# Tuning a minibinder against ribosomal protein bL25

The surface this binder covered was a stretch of β-sheet on the large ribosomal subunit protein bL25 from Cyanobacteriota. Its strands displayed aromatic and polar side chains, with a basic helix and a proline-bearing loop nearby.

Target sequence: MALTVETKKRPEGSKPKALRRAGFIPANLYGHNGRESISLVVDAKVVERLLKAAAVKKTEIELNIPELEWTGKTILQEVQIHPAKGTPYHISFLATAKG

The 70-residue starting minibinder: NYEREQAVEYVKDVAEDLSLPDAIELIIEFLKKRSRRMRRFLAREVAEFYRKRGQEEKARKFLEAFRKIQ

Here is the predicted structure of the unmutated complex.
Amino acid sequence: MALTVETKKRPEGSKPKALRRAGFIPANLYGHNGRESISLVVDAKVVERLLKAAAVKKTEIELNIPELEWTGKTILQEVQIHPAKGTPYHISFLATAKG
Amino acid sequence: NYEREQAVEYVKDVAEDLSLPDAIELIIEFLKKRSRRMRRFLAREVAEFYRKRGQEEKARKFLEAFRKIQ
């Protein structure tokens, strides 16, 4: 069963540390349209649950970007985790061929 | 894959936010996943970030770690 993750476009001019302090994790999506990359933010509690439920590069995740009316199948391609605290710094979603 | 601008933002964020040992661990792990050209570019950005802040020793130690993965 695919997990569903809601996302938002990352605010222009936003800073990563400020986003994390506000409860969001910066993220991106690529592979959905050539070399294009979309900058996103994901609620930190959602990311925490996602990382407990998903295997990097394996688990299918249905990613939803309401602002762009985009929904598609992805995987967690990369996750960057604080080495001591275990908290996420950034995550990348890769669209799969089926989309 | 990370765009150049996204990658620069990430490594500077880590360098700014973390102690040197943690920053080195995370940045080096990230660099290993990038092309050779991108690694060199990002390493210069990190070293310059530290130097602009007057942190010459951190720049030197980071570059030592980077050279081990070249």

All structures and binding effects here were predicted by a model, so experiments might tell a different story. Each step mutated the incumbent, meaning the best design so far, and mutations were carried forward only where stated.

## The target's sheet

Step 1 combined Y10W/R34K. Binder Y10, on helix 1, had rested against target Q80, while binder loop residue R34 formed a salt bridge with target E78. With this pair, the binder was predicted to hold the target far less firmly. No reliable bound arrangement emerged. The indole may have been too bulky, but its effect could not be separated from the lysine's.

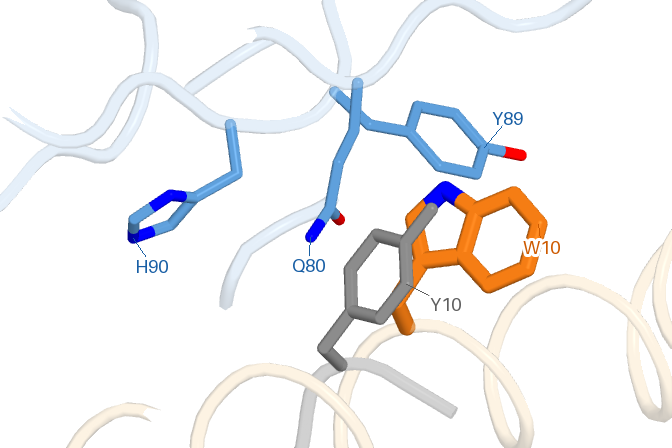
Y10W beside target Q80, Y89 and H90, with the old side chain gray, the new one orange and target residues blue. In every panel, a dashed line is a polar contact in that particular model; the description keeps to bonds found in a majority of the models.

Step 2 made Y10F alone, removing the hydroxyl from the ring next to target Q80. Predicted affinity showed a large improvement, and this became the incumbent. F10 nestled against target Q80, Y89 and H90, and binder Q6 and E9 gained hydrogen bonds to target S39, although some contacts with the target's helix were lost. The site probably suited a plain aromatic ring with no polar group to bury.

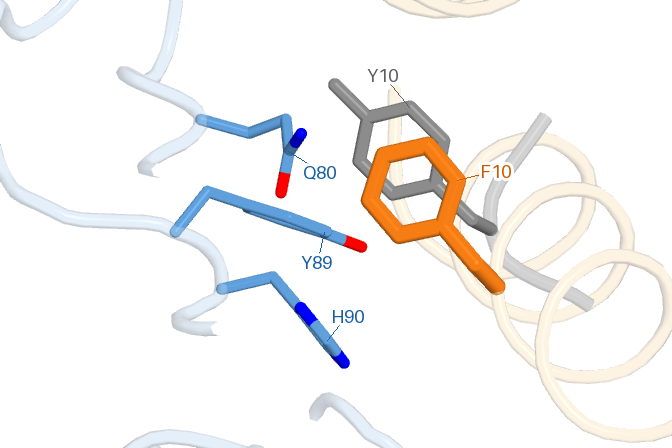
Y10F with target Q80, Y89 and H90.

## The basic helix and the proline loop

Step 3 tried D17Q. In the incumbent, binder D17 on helix 1 touched target P16, hydrogen-bonded to target Y89 and paired with target R20. The model suggested that D17Q severely hindered recognition, and it could not place the binder with confidence. Glutamine can hydrogen-bond but has no charge, so the missing salt bridge was the likely cause.

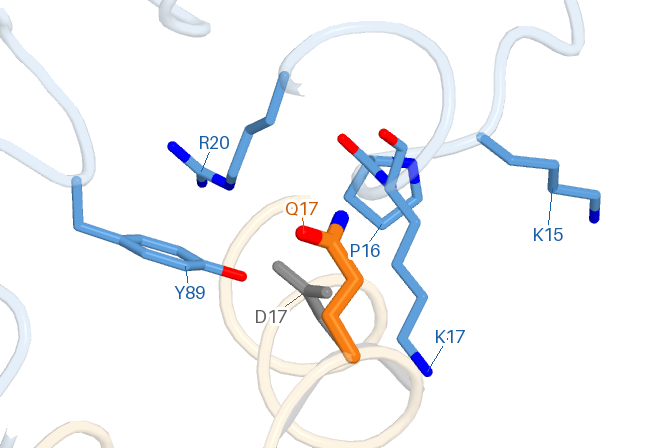
D17Q overlaid on the earlier pose, near target P16, K17, R20 and Y89.

Step 4 introduced V14L/D22M. Binder V14 on helix 1 had leaned on target Y89, and binder D22 on helix 2 lay against target H82 and P83. Given these mutations, the model expected greatly diminished binding. The binder docked differently, with L14 now against target H82 and P83 and M22 only grazing target A84. One or both larger side chains may not have fitted the original arrangement.

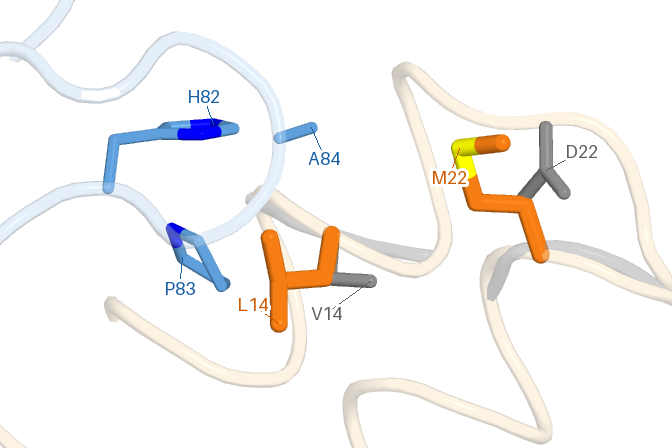
V14L/D22M near target H82, P83 and A84, with the old binder overlaid on the new pose.

Step 5 was D17L/L18S, replacing the binder's partner for target R20 and the adjacent loop leucine, which touched target H82 and Y89. The takeaway was that predicted binding deteriorated sharply. No convincing complex formed, plausibly because a charge pair and a hydrophobic contact went together.

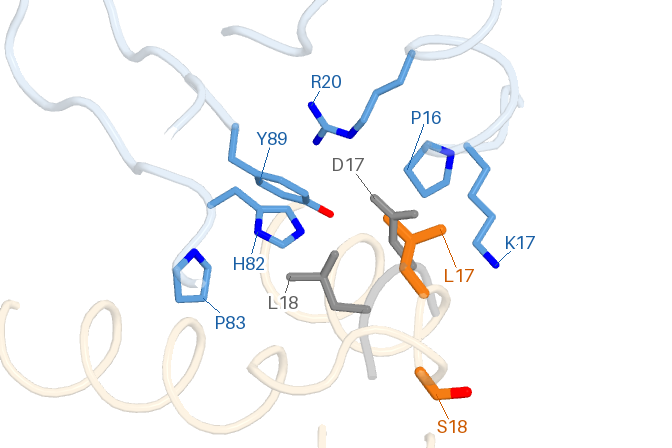
D17L/L18S overlaid on the earlier pose, near target R20, H82 and Y89.

## Polar contacts around the sheet

Step 6 paired Q6H/R34Y. Binder Q6 on helix 1 had hydrogen-bonded to target N28, S37 and S39, and binder R34 had paired with target E78. The computed outcome for engagement of the target was essentially no change. H6 kept the bond to target N28, while Y34 found no lasting partner. New contacts from binder Y2 to target R35 and S37, and from binder K33 to target E78, may have compensated.

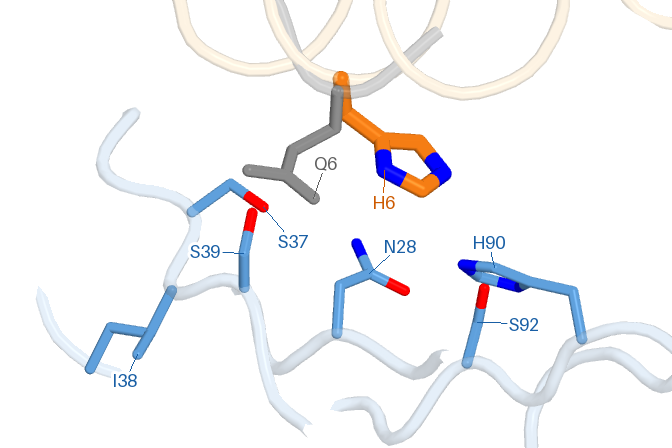
Q6H with target N28, S37 and S39.

Step 7 tested E9L/F10H. Binder E9 on helix 1 had formed a salt bridge with target R10 and a hydrogen bond with target S39, while binder F10 sat among target Q80, Y89 and H90. With both mutations, the modelled binder held the target far less firmly, and its placement was uncertain. Losing the acid or making the ring smaller and more polar could each have contributed.

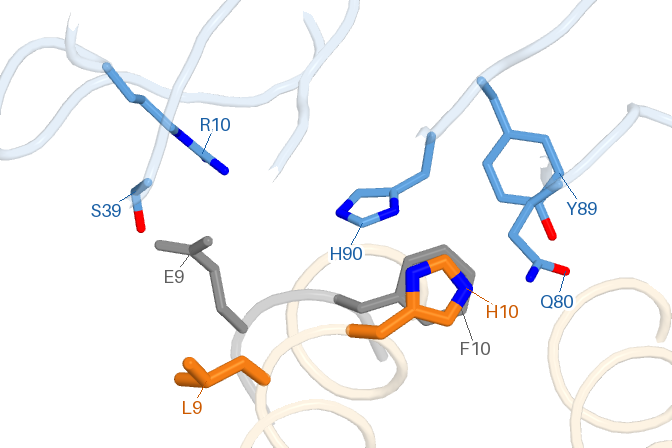
E9L/F10H with target R10, S39, Q80, Y89 and H90.

Step 8 made R34F alone, replacing the binder's partner for target E78. Predicted affinity declined from the incumbent's. F34 made no persistent contact, and binder K33 took over the salt bridge, apparently without making up the loss. Tyrosine here had been tolerated alongside Q6H, so either its hydroxyl or that second mutation may have offset the cost.

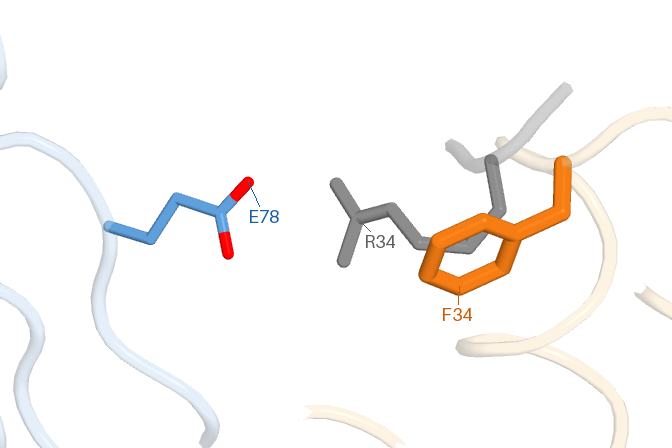
R34F beside target E78.

Step 9 tried E3Y in the binder's N-terminal loop, where the glutamate had touched target R35. The model suggested no real effect on recognition. Y3 lay against target Y30, R35 and E36 and hydrogen-bonded to the backbone of target G34. The contacts did not explain why this broader footprint brought no gain.

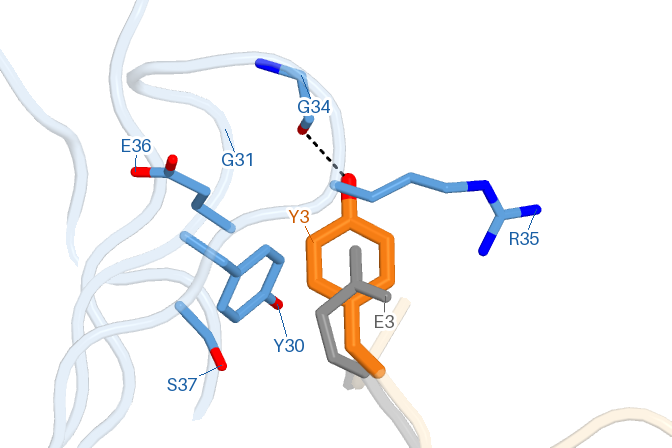
E3Y with target Y30, G34, R35 and E36.

Step 10, E9D, shortened the binder acid that reached target R10 and S39. Given this mutation, the model expected diminished binding. D9 held on to neither partner. Since the charge was unchanged, the likely problem was reach: aspartate is one methylene shorter.

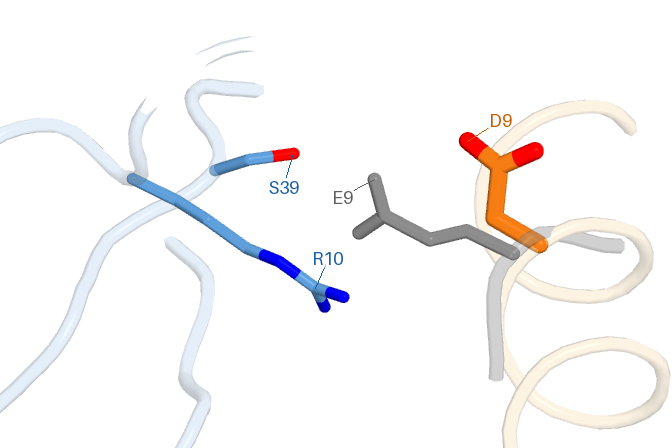
E9D with target R10 and S39.

Step 11 introduced Y2R/Q6R. Binder loop residue Y2 had rested on target E78 and hydrogen-bonded to target S92, while binder Q6 bonded to target N28, S37 and S39. The takeaway here was weaker predicted binding. Binder R2 moved to target R35, binder R6 lay against target N28 and Y30 without those hydrogen bonds, and binder E9 lost its bridge to target R10. Extra positive charge may have suited this arginine-bearing surface poorly.

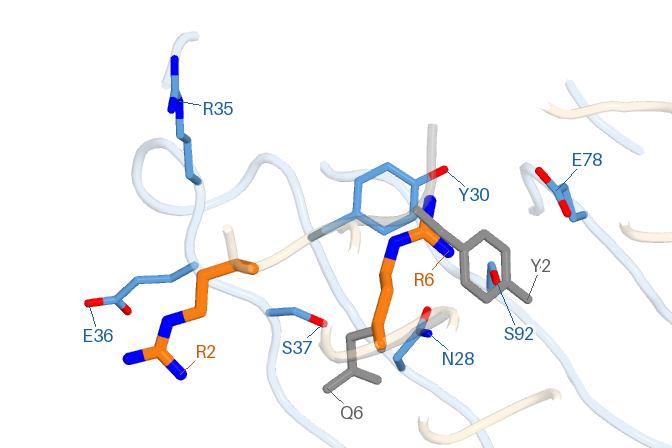
Y2R/Q6R with target N28, Y30, R35, E78 and S92.

Step 12 combined Y2Q/E9H, replacing the binder's ring at target E78 and S92 and its acid at target R10 and S39. The modelled outcome for engagement was a large loss. Q2 touched target E36 instead, and H9 only brushed the acid's former partners. The missing salt bridge probably hurt, as with E9D, though the tyrosine's share could not be isolated.

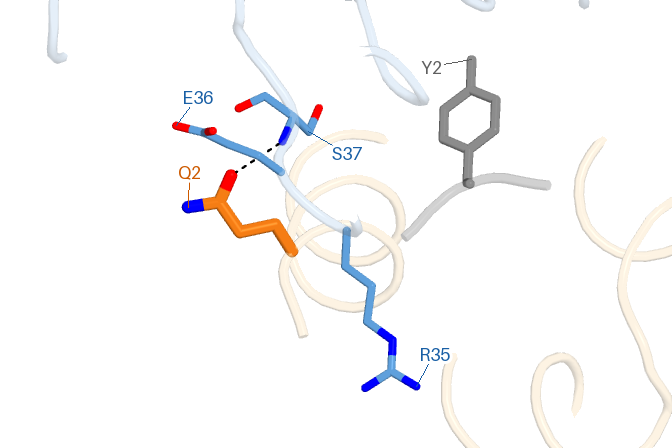
Y2Q near target R35, E36 and S37, with the old binder overlaid on the new pose.

## The faces of the binder's helices

Step 13, D17R, reversed the charge of the binder residue that met target P16, R20 and Y89. With arginine there, the binder was predicted to hold the target much less firmly. It found no dependable docking position, consistent with repulsion from target K15, K17 and R20.

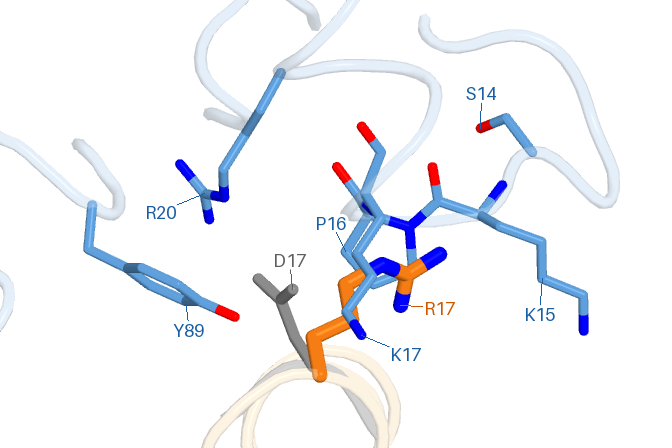
D17R overlaid on the earlier pose, near target K15, K17, R20 and Y89.

Step 14 made F30I on binder helix 2, where the ring had only skimmed target E78 and Q80. Predicted affinity fell far below the incumbent's. I30 sat against target Q80, while binder E9 lost its bridge to target R10. The local contacts hardly explained so large a drop; perhaps the phenylalanine had helped position the binder's own helices.

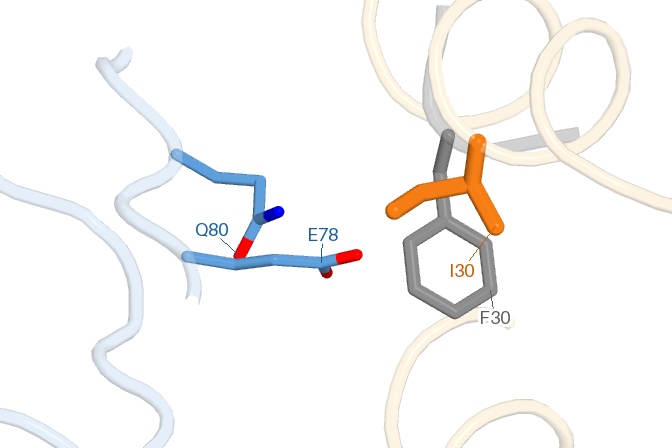
F30I with target E78 and Q80.

Step 15 tested Q6A/D17E. This trimmed the binder side chain bonded to target N28, S37 and S39, and lengthened the acid facing target P16, R20 and Y89. The model suggested that the pair enhanced recognition, and it became the incumbent. A6 made only glancing contact with target N28 and S37. E17 kept the bridge to target R20 and the hydrogen bond to target Y89, now also lying along target K17 and R20, and binder V14 gained a backbone hydrogen bond to target Y89. The longer acid plausibly fitted the basic helix better, but neither mutation was tried alone.

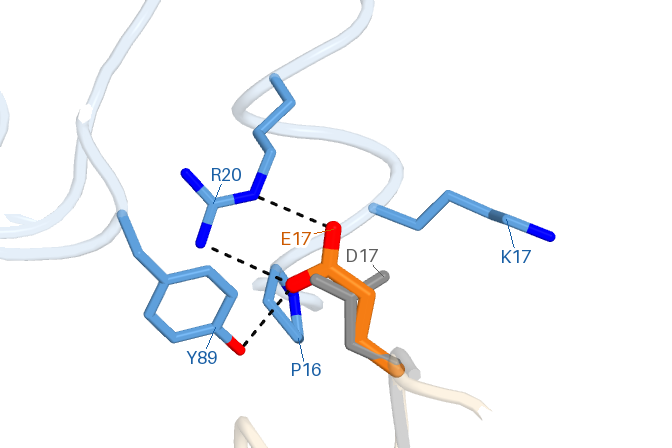
D17E with target P16, K17, R20 and Y89.

Step 16 introduced D13I/E16W on helix 1. Binder D13 had paired with target R10 and contacted target P16 and Y89, while binder E16 paired with target K15. Given these mutations, the model expected much poorer binding. I13 touched target R10, P16 and Y89, and W16 lay across target S14, K15 and P16. Both salt bridges were gone, as were hydrogen bonds from binder Y2 to target H90 and binder V14 to target Y89. Hydrophobic contact was apparently a poor substitute for charge pairing here.

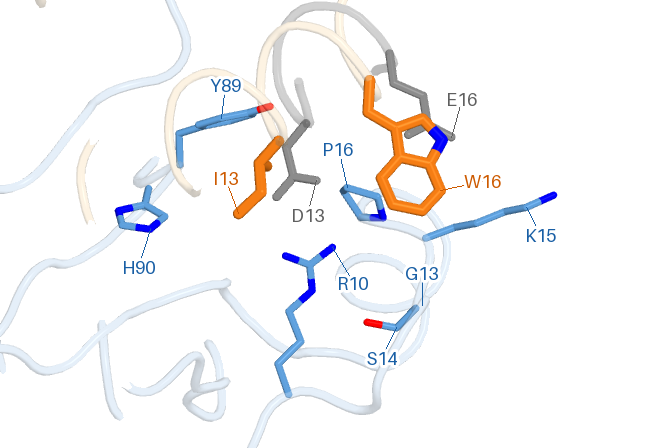
D13I/E16W with target R10, S14, K15, P16 and Y89.

## The whole interface

The best design overall carried Q6A/Y10F/D17E and was predicted to bind far better than the start.

Its sequence: NYEREAAVEFVKDVAEELSLPDAIELIIEFLKKRSRRMRRFLAREVAEFYRKRGQEEKARKFLEAFRKIQ

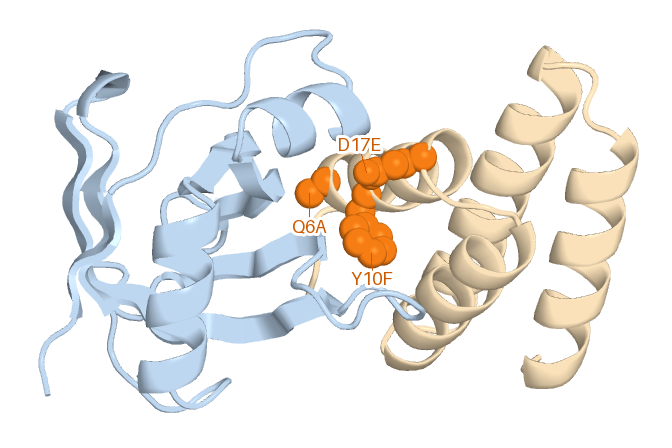
The final complex, with the target pale blue, the binder pale orange and the Q6A/Y10F/D17E side chains as orange spheres.

The predictions favored phenylalanine at binder position 10, against target Q80, Y89 and H90, with binder V14, L18 and L26 supplying hydrophobic contact around target Y89. Beside that patch they favored a row of binder acids: glutamate at 9 to reach target R10, an acid at 17 for target R20 (glutamate in the best design), and D13 and E16 for target R10 and K15. Binder Y2, F30 and R34 also looked worth keeping, whereas positions 3 and 6 allowed some variation.

The predictions argued against neutralizing or reversing those acids, shortening E9 or replacing F30 with isoleucine. Tryptophan or histidine at binder position 10, and larger residues at 14 and 22, also fared badly, though each was seen only in a double mutation.